Designing a minibinder for a DUF448 domain-containing protein

The target is a DUF448 domain-containing protein from Actinomycetota, and the sequence used here may be just one domain of it. Its binding site is mostly loop, including a long stretch near the N-terminus, with smaller contributions from strands and a helix.

Target sequence: MDRPARIDFLAVIPVRTCIGCRRPAAKPDLVRLVWDTAAGAVRVDRRQVLPGRGCYLHPGCGAAVVKRRAVGRALRRVVDGEQVATLLAAEGLT

The binder is a helical protein of 76 residues. Starting design: NNMKKMKKELKKIVEMVKADDLSAKEQQEAYKQFSNIVQDNLPKKKTLELVKIAEKVIKTGEDEYADELIKKIDEL

Predicted starting complex, target first:
Amino acid sequence: MDRPARIDFLAVIPVRTCIGCRRPAAKPDLVRLVWDTAAGAVRVDRRQVLPGRGCYLHPGCGAAVVKRRAVGRALRRVVDGEQVATLLAAEGLT
Amino acid sequence: NNMKKMKKELKKIVEMVKADDLSAKEQQEAYKQFSNIVQDNLPKKKTLELVKIAEKVIKTGEDEYADELIKKIDEL
Repeated sequence: MDRPARIDFLAVIPVRTCIGCRRPAAKPDLVRLVWDTAAGAVRVDRRQVLPGRGCYLHPGCGAAVVKRRAVGRALRRVVDGEQVATLLAAEGLT
Repeated sequence: NNMKKMKKELKKIVEMVKADDLSAKEQQEAYKQFSNIVQDNLPKKKTLELVKIAEKVIKTGEDEYADELIKKIDEL
């Protein structure tokens, strides 16, 4: 008896590009940064569940992210570069 | 009708993924839900077409793929 075959679609691993080194990685291996509108500042989102546009970096790429001013470009808004540098250093990402 | 209801449900899933506030596990669950709905309701050719775009949405997170998928859903 010939039954219609149901397609078993394989799981898809989300990939994002690190804004520091510009190389792709699996989403869970990266740290997400978001704009916190209430605070008017960039926030680290380690669980990757906060609302809003985000950007991603490897845990060790923070220095490159600061040097390249990559967060503002990725979030498409003016951000305080000193706030970002201080935040990333405090979070152990530089 | 069933087509209108399906389109609305599919677009809701795409918008949730586009918002980029789902964990990787939740994104996989959304992808599975999307794939099941299209497979249950559409011919194989259309199912493969839509799921291929949905894979790009999940894998890349790029708005352009999510927007393309929404457009394709509206054209059903």

Nothing here is measured: the structures are computer models, and every effect on binding is predicted from them. Each variant is built on, and compared with, the working design, meaning the best one so far.

1. Binder Asp20, in a loop, forms salt bridges with the target's Arg16 and Arg32 and hydrogen bonds with its Tyr56 and, through backbone, Arg32. Binder Glu55, in helix 3, rests against target Val12. Would Asp20Thr with Glu55Asp tighten or loosen the grip on the target? Prediction: Loosen it greatly. The variant has no reliable bound arrangement, so its contacts are unknown. Threonine lacks the negative charge that suits the arginines, a plausible cause, but the edits cannot be judged separately.

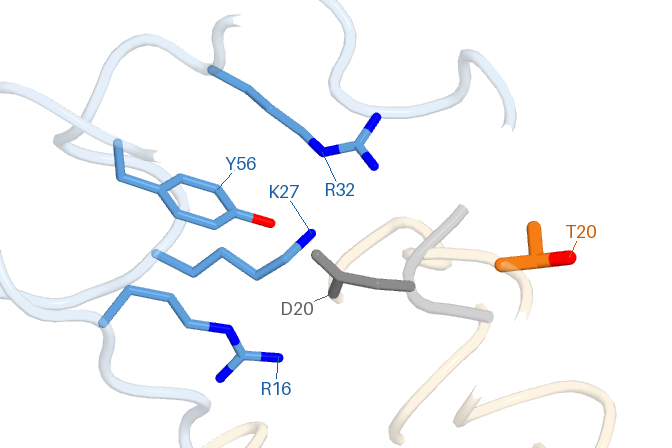
Asp20Thr, overlaid on the earlier design's pose near target Arg16, Lys27, Arg32 and Tyr56, with the old side chain gray, the new one orange and target residues blue. The close-ups each come from a single predicted structure, whose polar contacts are dashed; the text follows the consensus of the predictions, so the two can differ.

2. Binder Gln39, in helix 2, lies against the target's Arg6 and Ile7 and hydrogen bonds to the Ile7 backbone. What would you expect from Gln39Phe together with Asp20Trp, at the position that pairs with target Arg16 and Arg32? Prediction: Expect much weaker binding. No trustworthy complex emerges. Tryptophan cannot form a salt bridge and phenylalanine has no amide to offer a backbone, so either edit could be responsible.

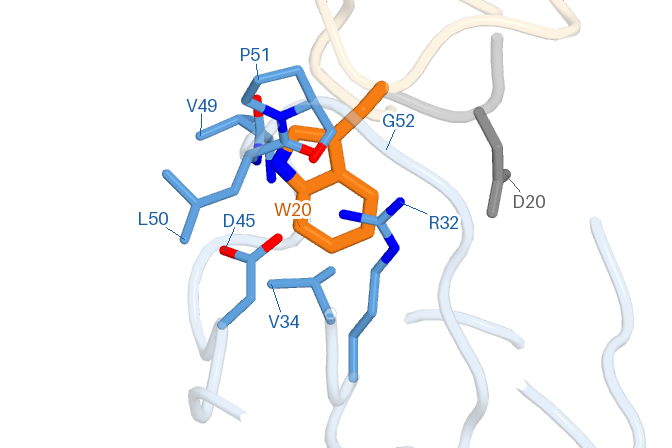
Asp20Trp, overlaid on the earlier design's pose near target Arg32, Val49, Leu50 and Pro51.

3. Binder Asp20 still meets the target's arginines and Tyr56, and binder Glu55 its Val12. Does Asp20Phe with Glu55Ala compromise recognition of the target? Prediction: Yes, severely. The binder's placement is again uncertain. Every variant so far removes the charge at position 20, which casts suspicion there, although each carries another edit too.

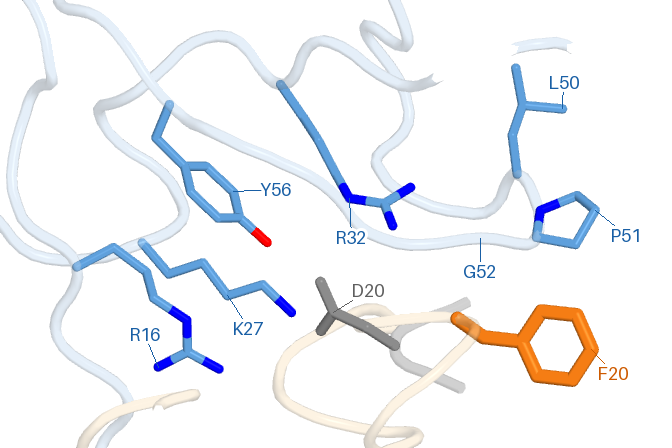
Asp20Phe, with target Arg16, Lys27, Arg32 and Tyr56.

4. Binder Gln28, in helix 2, touches target Val12 and hydrogen bonds to its backbone. True or false: Gln28Lys would cost the binder some of its binding. Prediction: True, much of it is lost. The model gives no dependable position for the binder. A long, charged side chain is probably a poor substitute for a neutral amide beside this largely nonpolar stretch of target loop.

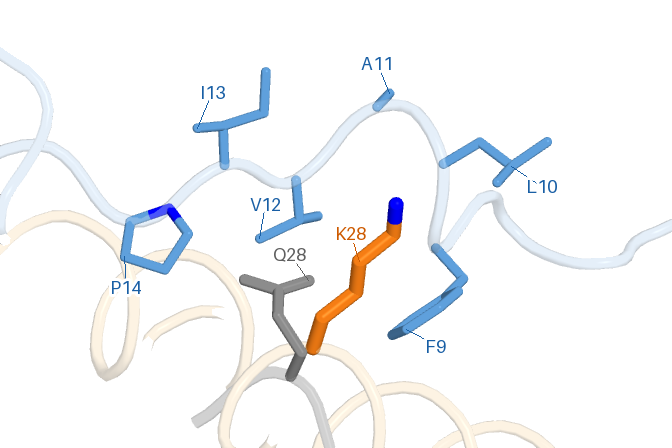
Gln28Lys, beside the target loop from Phe9 to Pro14.

5. Binder Lys59, in helix 3, leans on target Val12, and its backbone hydrogen bonds with that of target Val15. Does the Lys59His variant gain or lose affinity, and why? Prediction: It gains affinity. His59 keeps the backbone pairing, packs against Val15 in place of Val12, and adds a hydrogen bond to the backbone of target Ile13. The compact ring may hold a hydrogen-bonding group in place better than a flexible lysine can. Lys59His enters the working design.

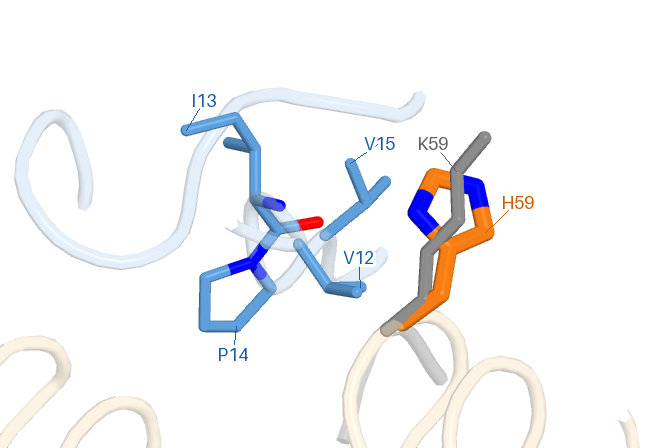
Lys59His, with target Val12, Ile13, Pro14 and Val15.

6. Binder Asp40, in helix 2, forms a salt bridge with target Arg6. Would Asp40Gln tighten or loosen the grip? Prediction: Loosen it. Gln40 makes no lasting contact with the target, and binder Gln28 stops packing against target Val12. A longer, neutral side chain apparently cannot hold the arginine as aspartate does.

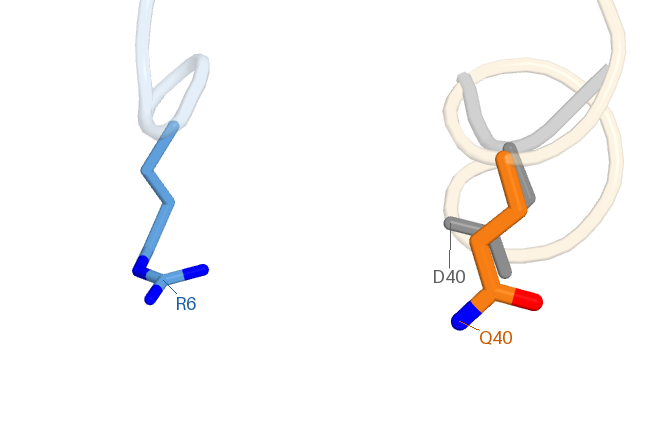
Asp40Gln, with target Arg6.

7. Binder Val51, in helix 3, is among the residues surrounding target Phe9. What would you expect from Val51Trp? Prediction: Expect far weaker binding. The variant cannot be placed on the target with confidence. Tryptophan is hydrophobic but much larger than valine, and it may fill the space that Phe9 needs.

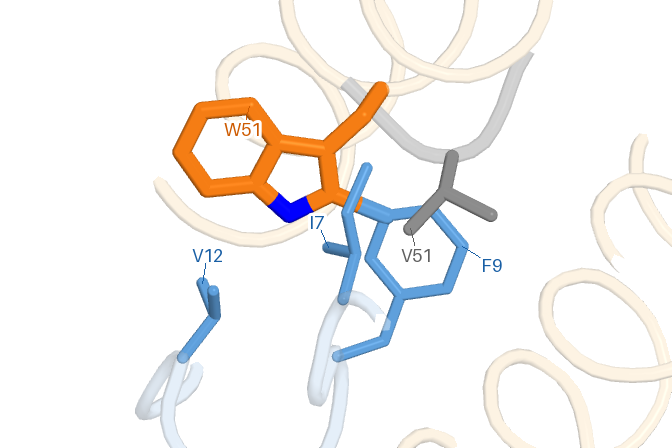
Val51Trp, with target Ile7, Phe9 and Val12.

8. Binder Gln28 offers its amide to the backbone of target Val12. Does Gln28Leu compromise recognition? Prediction: Yes, recognition suffers. Leu28 sits against target Ala11, but the hydrogen bond is gone, and binder Glu55 loses touch with Val12. Nonpolar packing alone seems not to make up for a polar link to the target's backbone.

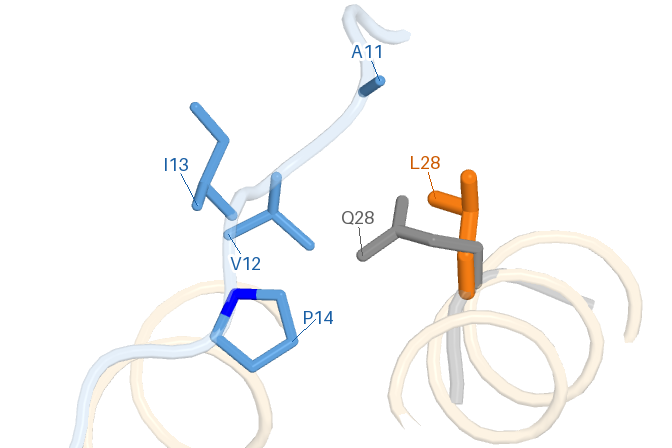
Gln28Leu, with target Ala11, Val12, Ile13 and Pro14.

9. Binder Asp20 pairs with target Arg16 and Arg32 and hydrogen bonds to target Tyr56. True or false: Asp20Glu would cost the binder some of its binding. Prediction: True, and the loss is large. Glu20 retains the hydrogen bonds to Arg32 and Tyr56 but not the salt bridges, and binder Ala24 comes away from target Pro14. The charge is unchanged, so the extra methylene probably puts the carboxylate in the wrong spot. This edit stands alone, and it suggests that reach matters here as well as charge.

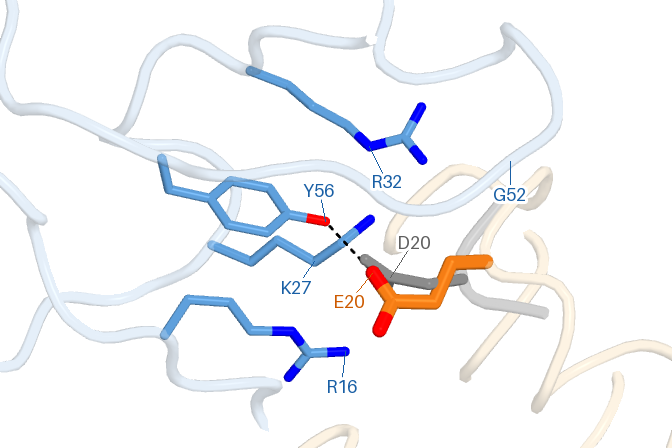
Asp20Glu, with target Arg16, Lys27, Arg32 and Tyr56.

10. Binder Gln28 contacts both the side chain and the backbone of target Val12. Does the Gln28Asn variant gain or lose affinity, and why? Prediction: It gains affinity. Asn28 preserves the hydrogen bond to the Val12 backbone while packing against target Ala11. It thus combines the contact leucine makes with the bond leucine lacks, and the shorter amide may fit the gap more closely. Gln28Asn joins Lys59His in the working design.

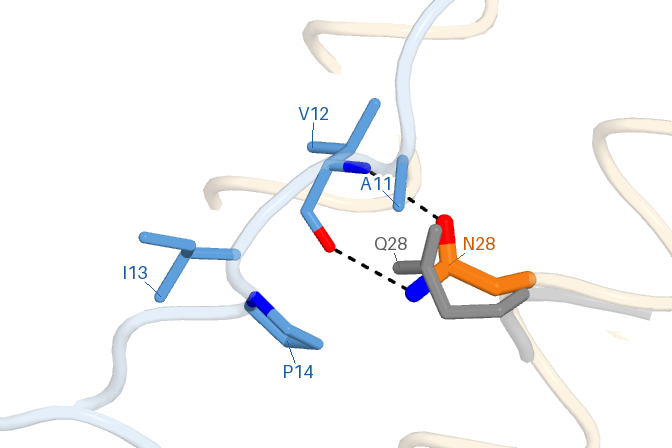
Gln28Asn, with target Ala11, Val12, Ile13 and Pro14.

11. Binder Asp40 pairs with target Arg6, and binder Glu55 lies against target Val12. Would Asp40Glu with Glu55Asp tighten or loosen the grip? Prediction: Loosen it sharply. Asp55 still reaches Val12, whereas Glu40 only grazes Arg6. The missing salt bridge is the more visible change and hints that length matters at position 40, but a contribution from Glu55Asp cannot be excluded.

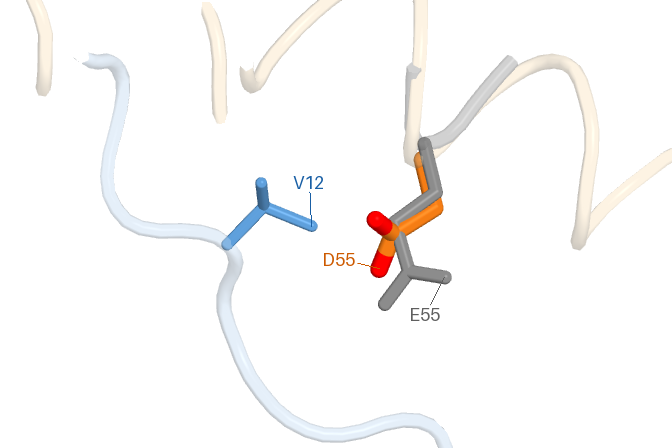
Glu55Asp, with target Val12.

12. Binder Asn28 touches target Ala11 and hydrogen bonds to the target's Val12 backbone. What would you expect from Asn28Glu? Prediction: Expect much weaker binding. Glu28 hardly meets Ala11 and loses the hydrogen bond, and a new contact between binder Gln27 and target Pro14 does not compensate. With lysine, leucine and glutamate all faring worse than the amides they replace, this position appears to prefer a polar but uncharged group.

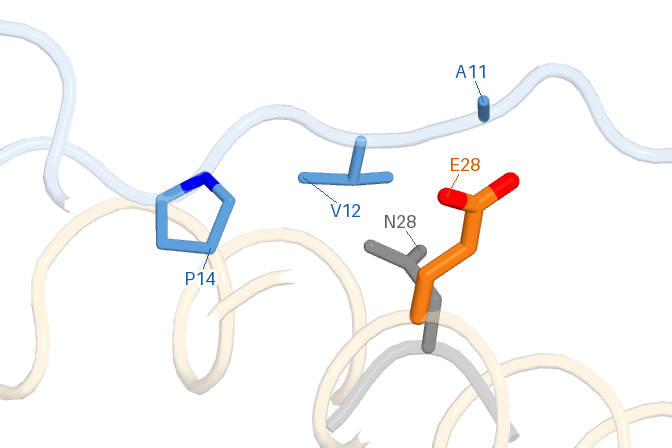
Asn28Glu, with target Ala11, Val12 and Pro14.

13. Binder Gly61, in a loop, only brushes target Arg16, while binder Asp40 holds target Arg6 in a salt bridge. Does Asp40Thr with Gly61Ala compromise recognition? Prediction: Yes, badly. Thr40 scarcely reaches Arg6, Ala61 remains marginal at Arg16, and binder Ile58 loses contact with target Pro14. Every replacement of Asp40 breaks the salt bridge, making that a likely factor, though alanine may also strain a loop shaped around glycine.

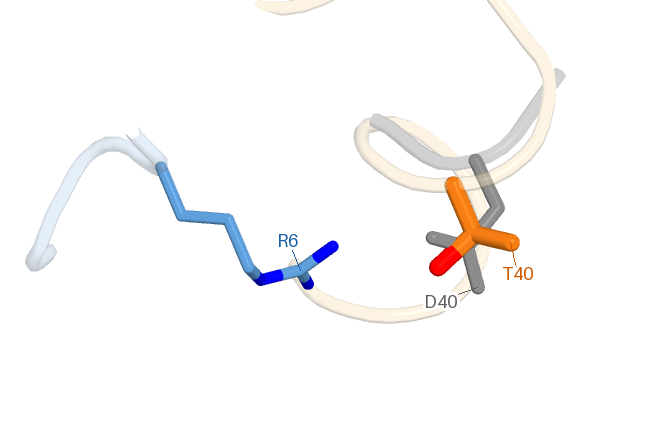
Asp40Thr, with target Arg6.

14. Binder Leu22, in a loop, makes a backbone hydrogen bond with target Lys27. Binder Ile58, in helix 3, packs against the target's Val12 and Pro14 and has a backbone hydrogen bond with its Arg16. True or false: Leu22Arg with Ile58Val would cost the binder some of its binding. Prediction: True, binding weakens. Arg22 keeps the bond to Lys27, but Val58 retains only the Val12 contact. Elsewhere, binder Asp20 and Gln27 gain hydrogen bonds to target Lys27, Gln27 stops packing against it, and binder Thr60 gains a backbone bond with Arg16. Reduced packing, or a positive charge near the target's lysine, could be to blame, but these mixed changes do not settle it.

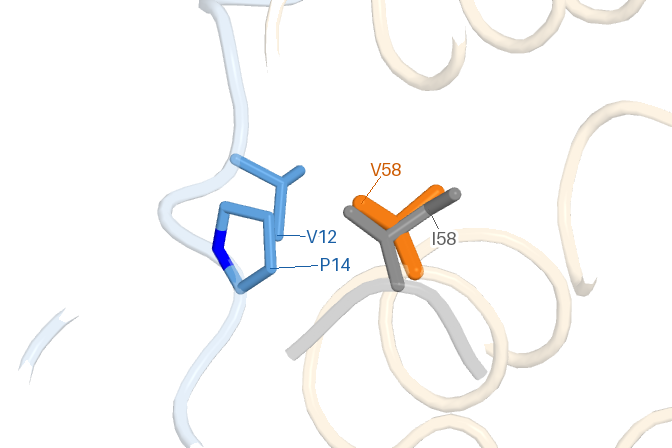
Ile58Val, with target Val12 and Pro14.

15. Binder Asp21, in a loop, rests on target Pro51. Does the Asp21Tyr variant gain or lose affinity, and why? Prediction: It loses affinity. Tyr21 spreads across the target's Val49, Leu50 and Pro51, and binder His59 picks up target Val12. However, binder Asp20 trades its backbone hydrogen bond with target Arg32 for one with target Lys27, and binder Gln27 no longer packs against that lysine. The ring may win its extra surface by shifting the neighboring Asp20.

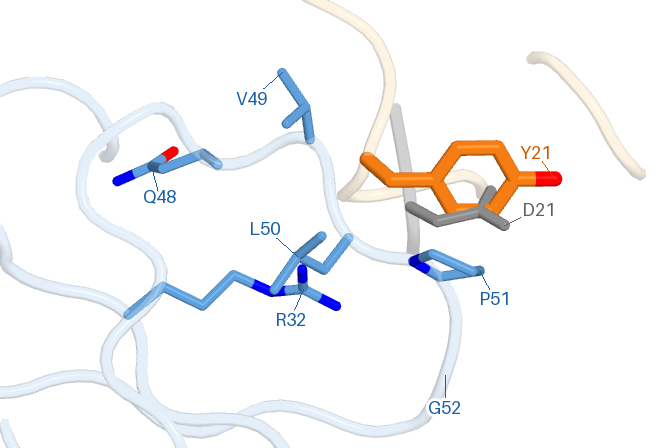
Asp21Tyr, with target Arg32, Val49, Leu50 and Pro51.

16. Binder Gln27, in helix 2, lies against target Lys27, and binder Lys44, in helix 3, against target Ile7. Would Gln27Leu with Lys44Glu tighten or loosen the grip? Prediction: Tighten it. Leu27 packs against the target's Pro14 as well as Lys27, while binder Ile58 gives up Pro14. Glu44 makes only glancing contact with the target's Pro4 and Ile7. Leucine suits a proline ring and a lysine's hydrocarbon stem, and glutamate may complement the arginine-rich target from a distance, but neither edit can be credited alone. Both enter the working design.

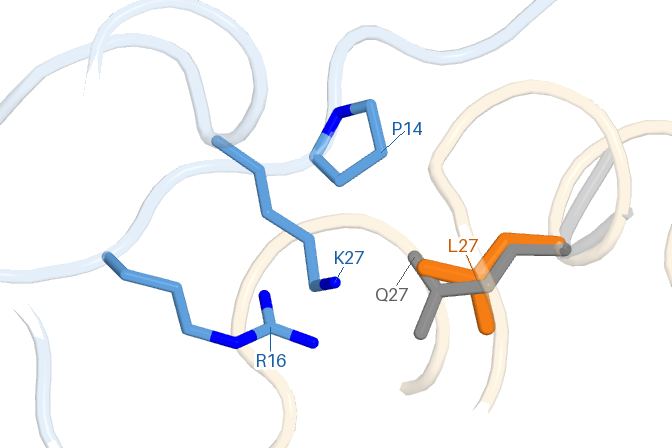
Gln27Leu, with target Pro14, Arg16 and Lys27.

The best design overall is variant 16, carrying Gln27Leu, Gln28Asn, Lys44Glu and Lys59His. It is predicted to bind far better than the starting design, and its interface is modelled with confidence.

Final design: NNMKKMKKELKKIVEMVKADDLSAKELNEAYKQFSNIVQDNLPEKKTLELVKIAEKVIHTGEDEYADELIKKIDEL

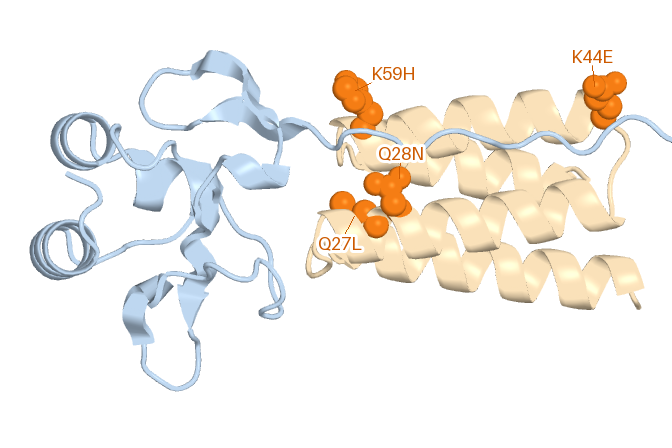
The final complex, with the target pale blue, the binder pale orange and the side chains that differ from the start as orange spheres.

What does this target want from a binder? The predictions favor aspartate at binder positions 20 and 40. In the final model, Asp20 forms a salt bridge with target Arg16 and hydrogen bonds with target Arg32 and Tyr56, while Asp40 pairs with target Arg6. They also favor side chains that hydrogen bond to the backbone of the target's N-terminal loop: asparagine at 28 for Val12 and histidine at 59 for Ile13. Binder Gln39 does the same for Ile7, although it is never edited alone.

Nonpolar packing completes the modelled interface. Binder Tyr31, Ser35, Thr47, Leu48 and Val51 surround target Phe9, and binder Tyr31, Glu55 and Ile58 meet target Val12. Leucine at 27, against target Pro14 and Lys27, is favored in combination with glutamate at 44.

The predictions argue against replacing Asp20 or Asp40, even glutamate at 20 faring poorly, and against a charged or purely nonpolar residue at 28. They also disfavor tryptophan at 51 and tyrosine at 21, where a large ring may crowd the target or displace a neighbor.